Designing a minibinder against an Smr/MutS family protein

A phenylalanine sits beside a proline in a loop of the target, an Smr/MutS family protein from Oscillospiraceae, offering a hydrophobic patch to a 75-residue helical minibinder. All structures here are generated by a model, and the effects on binding are predicted from them, not measured.

Target sequence: MAGCQIINIESGRPTVDVARARLNQSLRNAKSAGYTVAKVIHGYGSSGTGGAIKADVQRVLQQKRSAGQIKAYVKGEDFSPFDASARLIVERCPQMARDIDYNRQNHGVTIVLL

Starting binder: VDPILLFYYRRLLRYRRRLRRRGLGSRSDRRLYRMVRRMIEFLEYTFRRNRRLTRFLWRIFRDGYRRFVRRFRNQ

Predicted starting complex, target first:
Amino acid sequence: MAGCQIINIESGRPTVDVARARLNQSLRNAKSAGYTVAKVIHGYGSSGTGGAIKADVQRVLQQKRSAGQIKAYVKGEDFSPFDASARLIVERCPQMARDIDYNRQNHGVTIVLL
Amino acid sequence: VDPILLFYYRRLLRYRRRLRRRGLGSRSDRRLYRMVRRMIEFLEYTFRRNRRLTRFLWRIFRDGYRRFVRRFRNQ
């Protein structure tokens, strides 16, 4: 099955609540479709609600990891060989080592191991 | 274990000890501590997996090490 699903939750400048609903639904869909990894595009501080959306994504993903619904996640700025979650992600989905965001400190994305 | 990696590992452990002795009170020292800890963890991961570093991973590690040493010396 395909390795990485791109999930854009910031498109159209949604409220945090709308972005959260998109995140939850898209992660369910990606997992059901058999993807190993999801790349969540949420933006960060310089766009309207971008910082608030990013913060909420981190909170939600932490809860999902604790509940066993996802295996790991890592912020785009930490997505490098020096991060333990990033190493697990690349171990499970080797194509992610060639991903355009790998080792690029992209603050606007979070990588999720499903 | 690769002697070159072991050389860097020992130096990083020494740097970590020196940063701990400073007390980690400043934001700069805490940033340096995070950097050195992440490199140590990377090497320990490599040792546990008995993996050779590719040229790509060597470049990333070397660049990270050089950035750390530069910042450490500028403190």

That phenylalanine is the target's F82. The binder's second and third helices meet it and its neighbour P81, with charged pairs around the edge. Every edit is made to the binder, and each variant is built from and compared with the incumbent, the best design so far.

The first variant combines Y45W and F61L. The binder's Y45, in the second helix, lies against the target's R87, while F61, in the third, rests on the target's F82. The modelled interface improves, and both edits are carried forward. W45 still meets R87, L61 only grazes F82, and the binder's I60 loses touch with the target's N103. Tryptophan's broader ring may suit the arginine, but neither edit can be credited alone.

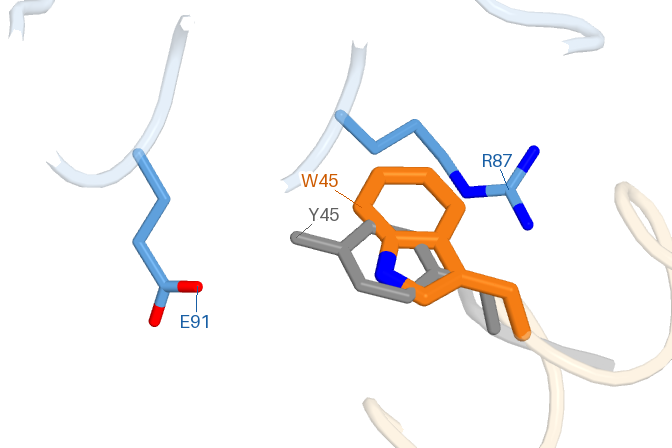
Y45W near target R87 and E91, with the old side chain gray, the new one orange and target residues blue. Only one of the repeated predictions is pictured each time, with dashes for its possible hydrogen bonds; the discussion ignores those that don't recur across predictions.

M39F puts a ring in place of a second-helix methionine that touches the target's F82. The variant ranks far lower. The model cannot place it with confidence, perhaps because a rigid ring does not fit where the flexible chain lay.

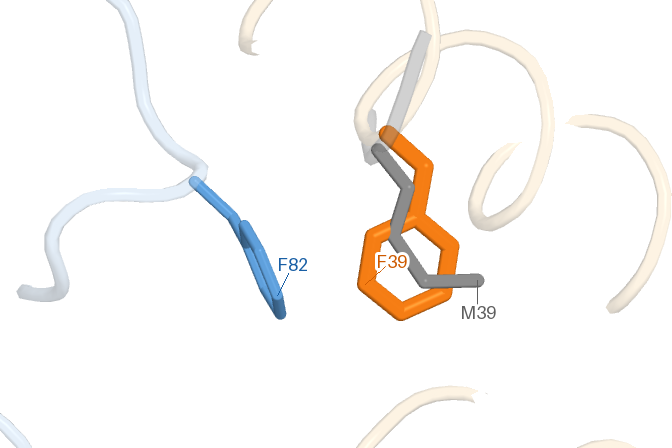
M39F overlaid on the earlier pose, beside target F82.

M39L tries leucine at the same contact with F82. Predicted binding is sharply reduced, again with no reliable placement. Both replacements are hydrophobic, so methionine's slender, unbranched shape is probably what counts.

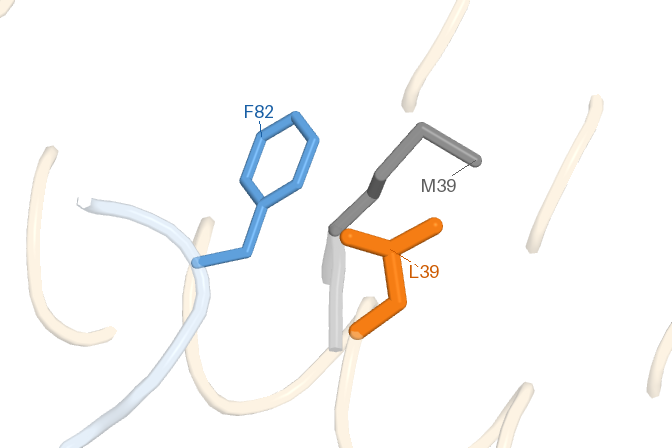
M39L overlaid on the earlier pose, beside target F82.

R34I removes a second-helix arginine that forms a salt bridge with the target's D78. The modelled interface deteriorates badly, and the binder's position becomes uncertain. Isoleucine cannot pair with aspartate, though the harm could also come from a branched hydrophobic group at a polar edge.

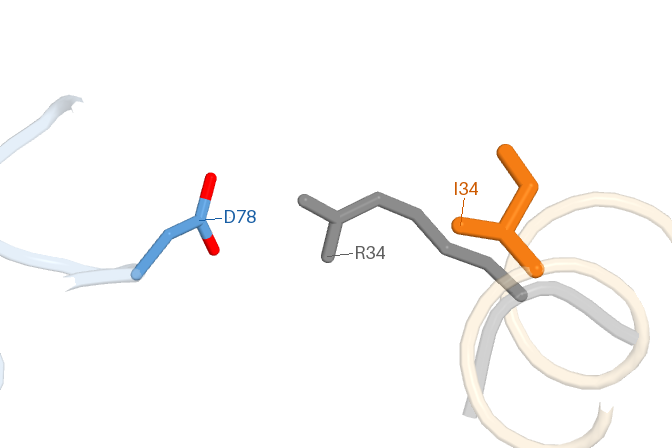
R34I overlaid on the earlier pose, near target D78.

F56M replaces a third-helix ring lying against the target's Y102. This variant falls far below the incumbent. It has no dependable pose, and methionine may give up the ring contact without supplying anything in return.

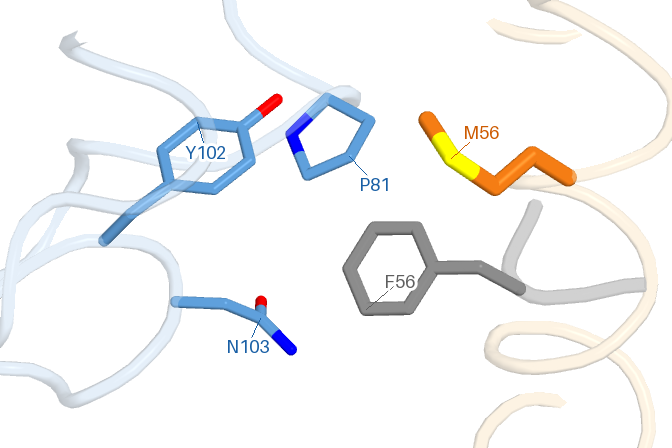
F56M overlaid on the earlier pose, near target P81, Y102 and N103.

F42Y adds a hydroxyl to the second-helix ring that covers the target's P81 and F82. Predicted binding is greatly reduced. Y42 keeps both partners and I60 regains N103, so the contacts do not explain the drop. Burying a hydroxyl on this hydrophobic patch may be costly.

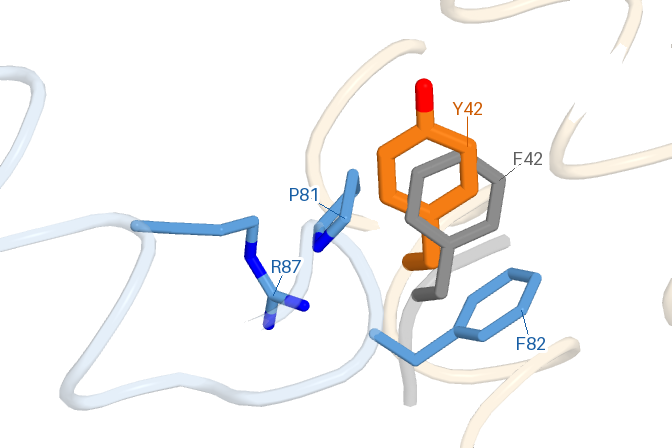
F42Y with target P81, F82 and R87.

E41Q neutralizes a second-helix glutamate that only brushes the target's R87. Predicted binding is essentially unchanged, and the incumbent stays. Q41 is just as peripheral, suggesting that the charge contributes little.

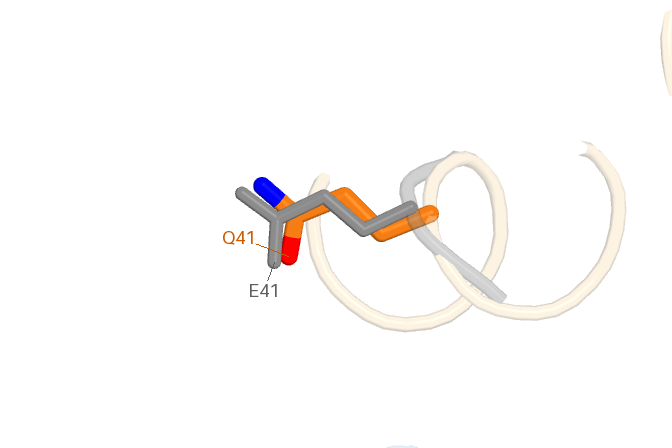
E41Q, with no target residue close enough to be drawn.

R38K changes a second-helix arginine that leans on the target's F82 and forms a salt bridge with its D83. The variant ranks much lower, and the model finds no settled arrangement. Keeping a positive charge here is evidently not enough.

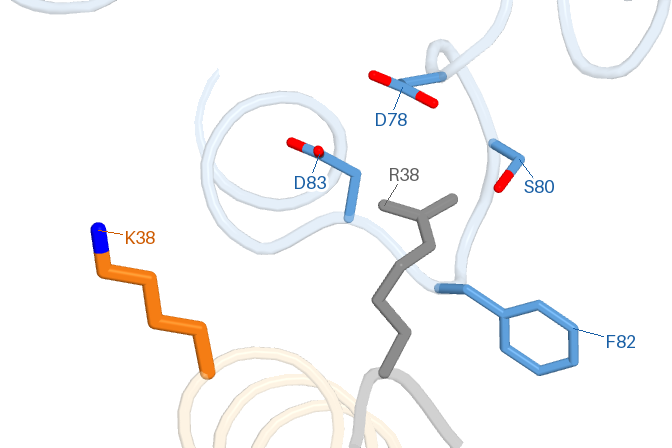
R38K overlaid on the earlier pose, near target D78, S80, F82 and D83.

R38Y and F56L come together, altering the binder's contacts with F82 and D83 at one position and Y102 at the other. The modelled interface deteriorates severely. With no trustworthy pose, the loss cannot be assigned to either edit.

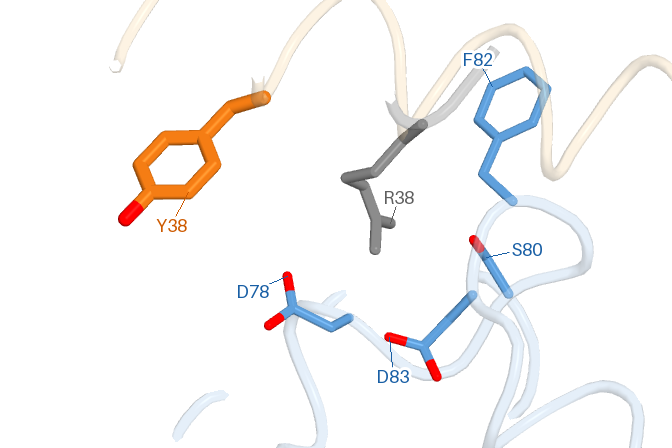
R38Y overlaid on the earlier pose, near target D78, S80, F82 and D83.

L57I rearranges a third-helix side chain that sits against the target's P81. Predicted binding is heavily reduced, and the placement is unreliable. Isoleucine branches closer to the backbone, which may disturb the helix or its fit against the proline.

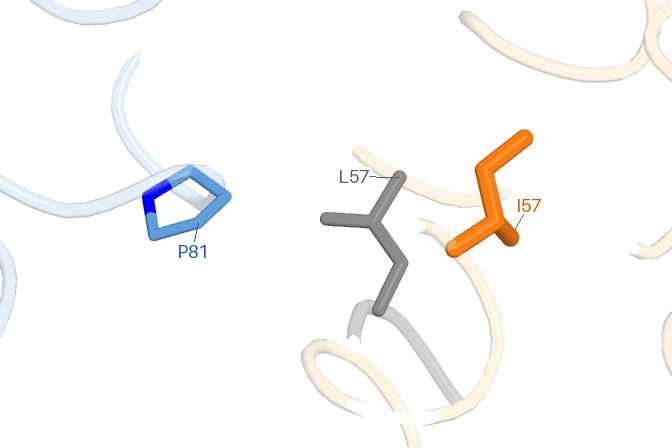
L57I beside target P81.

L61R introduces a charge where leucine grazes the target's F82. The result ranks far lower and cannot be confidently positioned. Even a marginal contact may need to stay nonpolar this close to the ring.

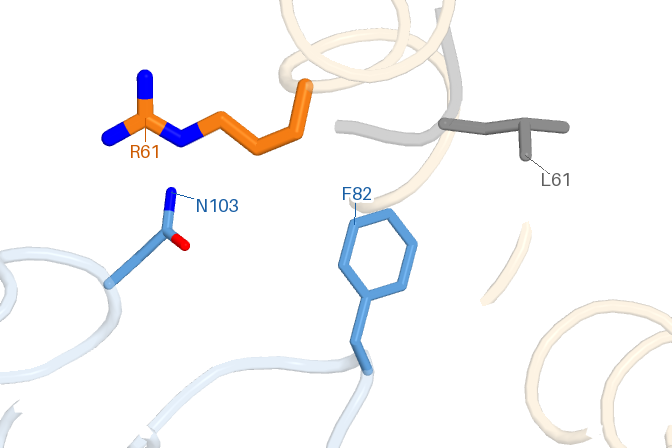
L61R overlaid on the earlier pose, near target F82 and N103.

L57F offers the target's P81 a ring in place of leucine. The variant ranks lower. F57 still meets P81 and I60 regains N103, so no lost contact accounts for it. Taken with isoleucine, this suggests a space that suits leucine's particular shape.

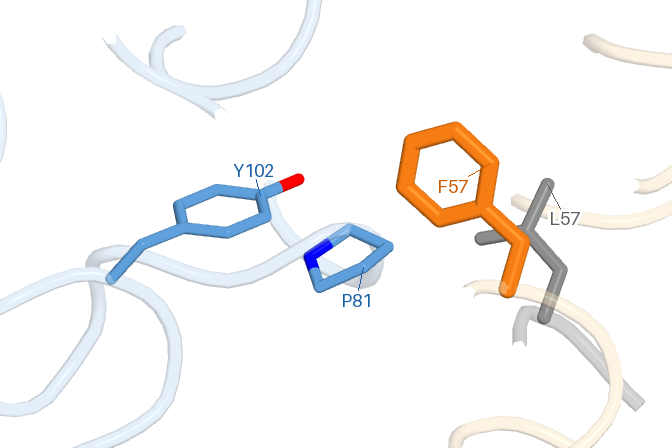
L57F with target P81 and Y102.

R38G strips away the side chain that reaches the target's F82 and D83. The modelled interface improves, and this becomes the incumbent. G38 hardly meets F82, the D83 salt bridge is gone, and so is the one between the binder's R34 and D78, while I60 regains N103. Removing bulk may let the helix settle closer to the loop, which lysine would not allow. The result also suggests that R34I suffers from more than a missing salt bridge.

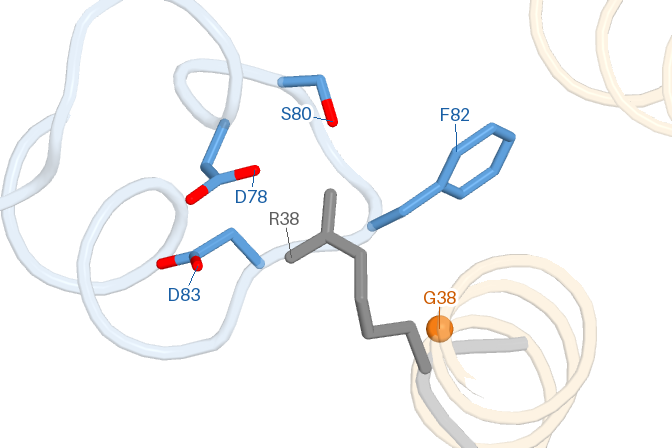
R38G near target D78, S80, F82 and D83.

F56Q puts an amide in place of the ring that lies against the target's Y102. Predicted binding is improved, and the edit is kept. Q56 forms a hydrogen bond to the backbone of the target's A97. Methionine has no comparable polar group, which could explain their different outcomes, although it was tried before G38 was present.

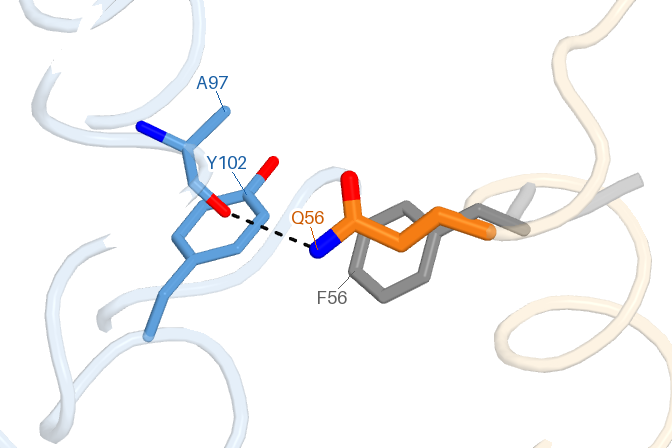
F56Q with target A97 and Y102.

L61M changes the leucine at the fringe of the target's F82. The ranking is about level, so L61 stays. Methionine makes the same faint contact, consistent with a position that accepts more than one nonpolar shape.

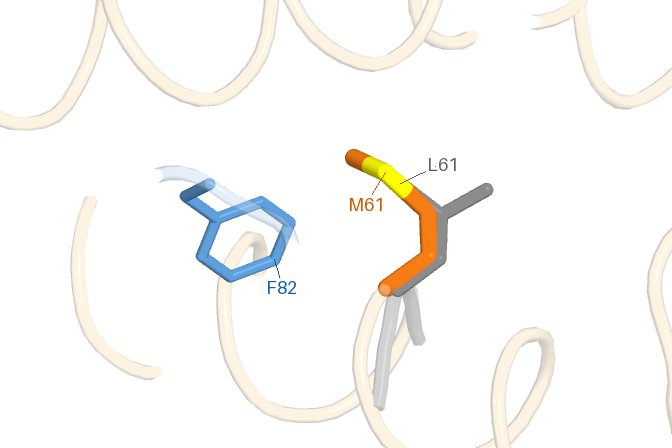
L61M beside target F82.

E41D and I60N are paired. The binder's E41 skims R87, while I60, in the third helix, touches the target's P81, F82 and N103. The modelled interface deteriorates greatly. D41 gains a salt bridge with R87, but N60 retains only P81. Lost hydrophobic cover is the likelier cause, though neither edit is tested alone.

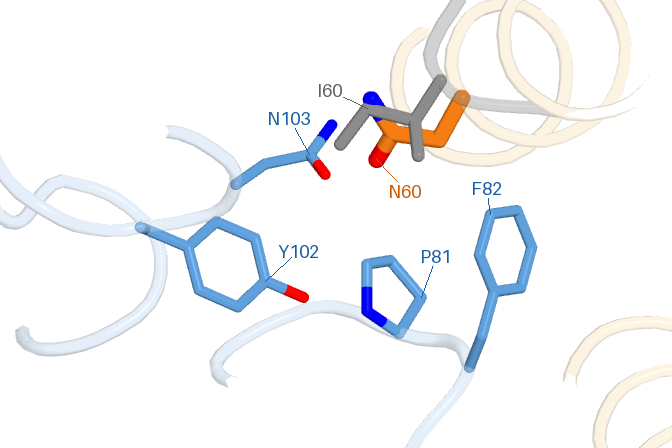
I60N with target P81, F82, Y102 and N103.

F42M swaps the ring over the target's P81 and F82 for a flexible chain. Predicted binding is reduced. M42 reaches both residues, and the binder's W45 gains a hydrogen bond to the target's E91, so the contacts alone do not explain the decline. A flat, wholly nonpolar ring probably fits better than either methionine or tyrosine.

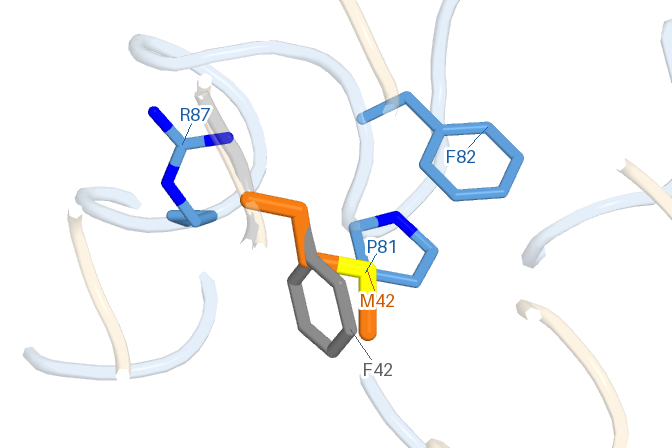
F42M with target P81, F82 and R87.

F42I and R49K alter both the ring over P81 and F82 and a second-helix arginine that forms a salt bridge with the target's E91. The variant ranks far lower, without a credible pose. The other results at position 42 make isoleucine the suspect, but the effects are not separated.

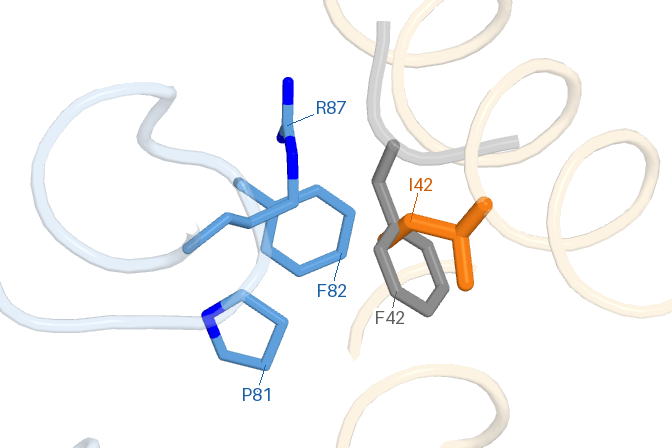
F42I overlaid on the earlier pose, near target P81, F82 and R87.

R49Y replaces the arginine paired with the target's E91. Predicted binding is about the same, and the incumbent is retained. Y49 makes no consistent contact with the target, so that salt bridge appears dispensable.

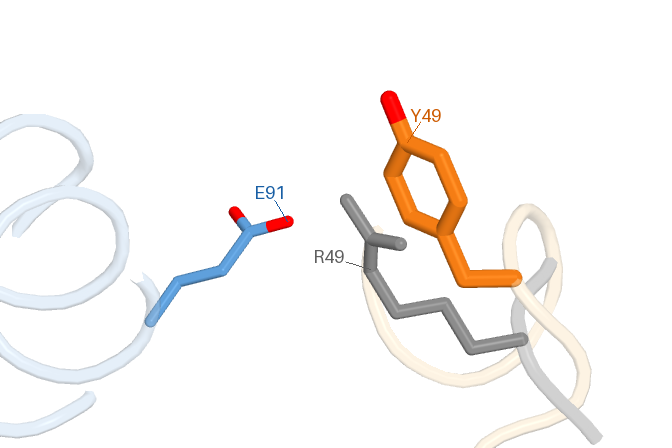
R49Y near target E91.

The best design overall carries R38G, Y45W, F56Q and F61L. It ranks far higher than the start, and its interface is predicted with confidence.

Final binder: VDPILLFYYRRLLRYRRRLRRRGLGSRSDRRLYRMVRGMIEFLEWTFRRNRRLTRQLWRILRDGYRRFVRRFRNQ

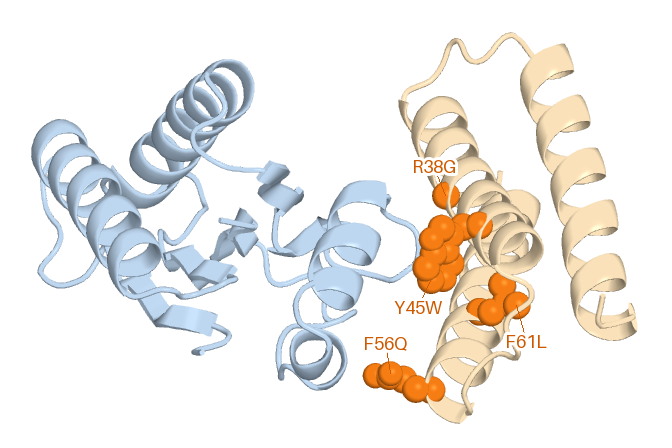
The whole final complex, with the target pale blue, the binder pale orange and the side chains that differ from the start shown as orange spheres.

For this target, the predictions favor closely fitted nonpolar side chains around its P81 and F82. On the binder, that means unbranched M39 against F82, the ring of F42 over both, L57 against P81, and probably I60 spanning the pair and N103. Around this core they favor glycine at 38, glutamine at 56 to reach the target's A97 backbone, and leucine or methionine at 61. W45 against the target's R87 belongs to the favored design, though its own contribution is not isolated.

Salt bridges appear to matter less: the design improves while losing those to the target's D78 and D83, and binder positions 41 and 49 each tolerate a neutral replacement. The predictions argue against reshaping the side chains at 39, 42 and 57, even conservatively, and against a hydroxyl at 42, arginine at 61, isoleucine at 34, lysine at 38 or methionine at 56.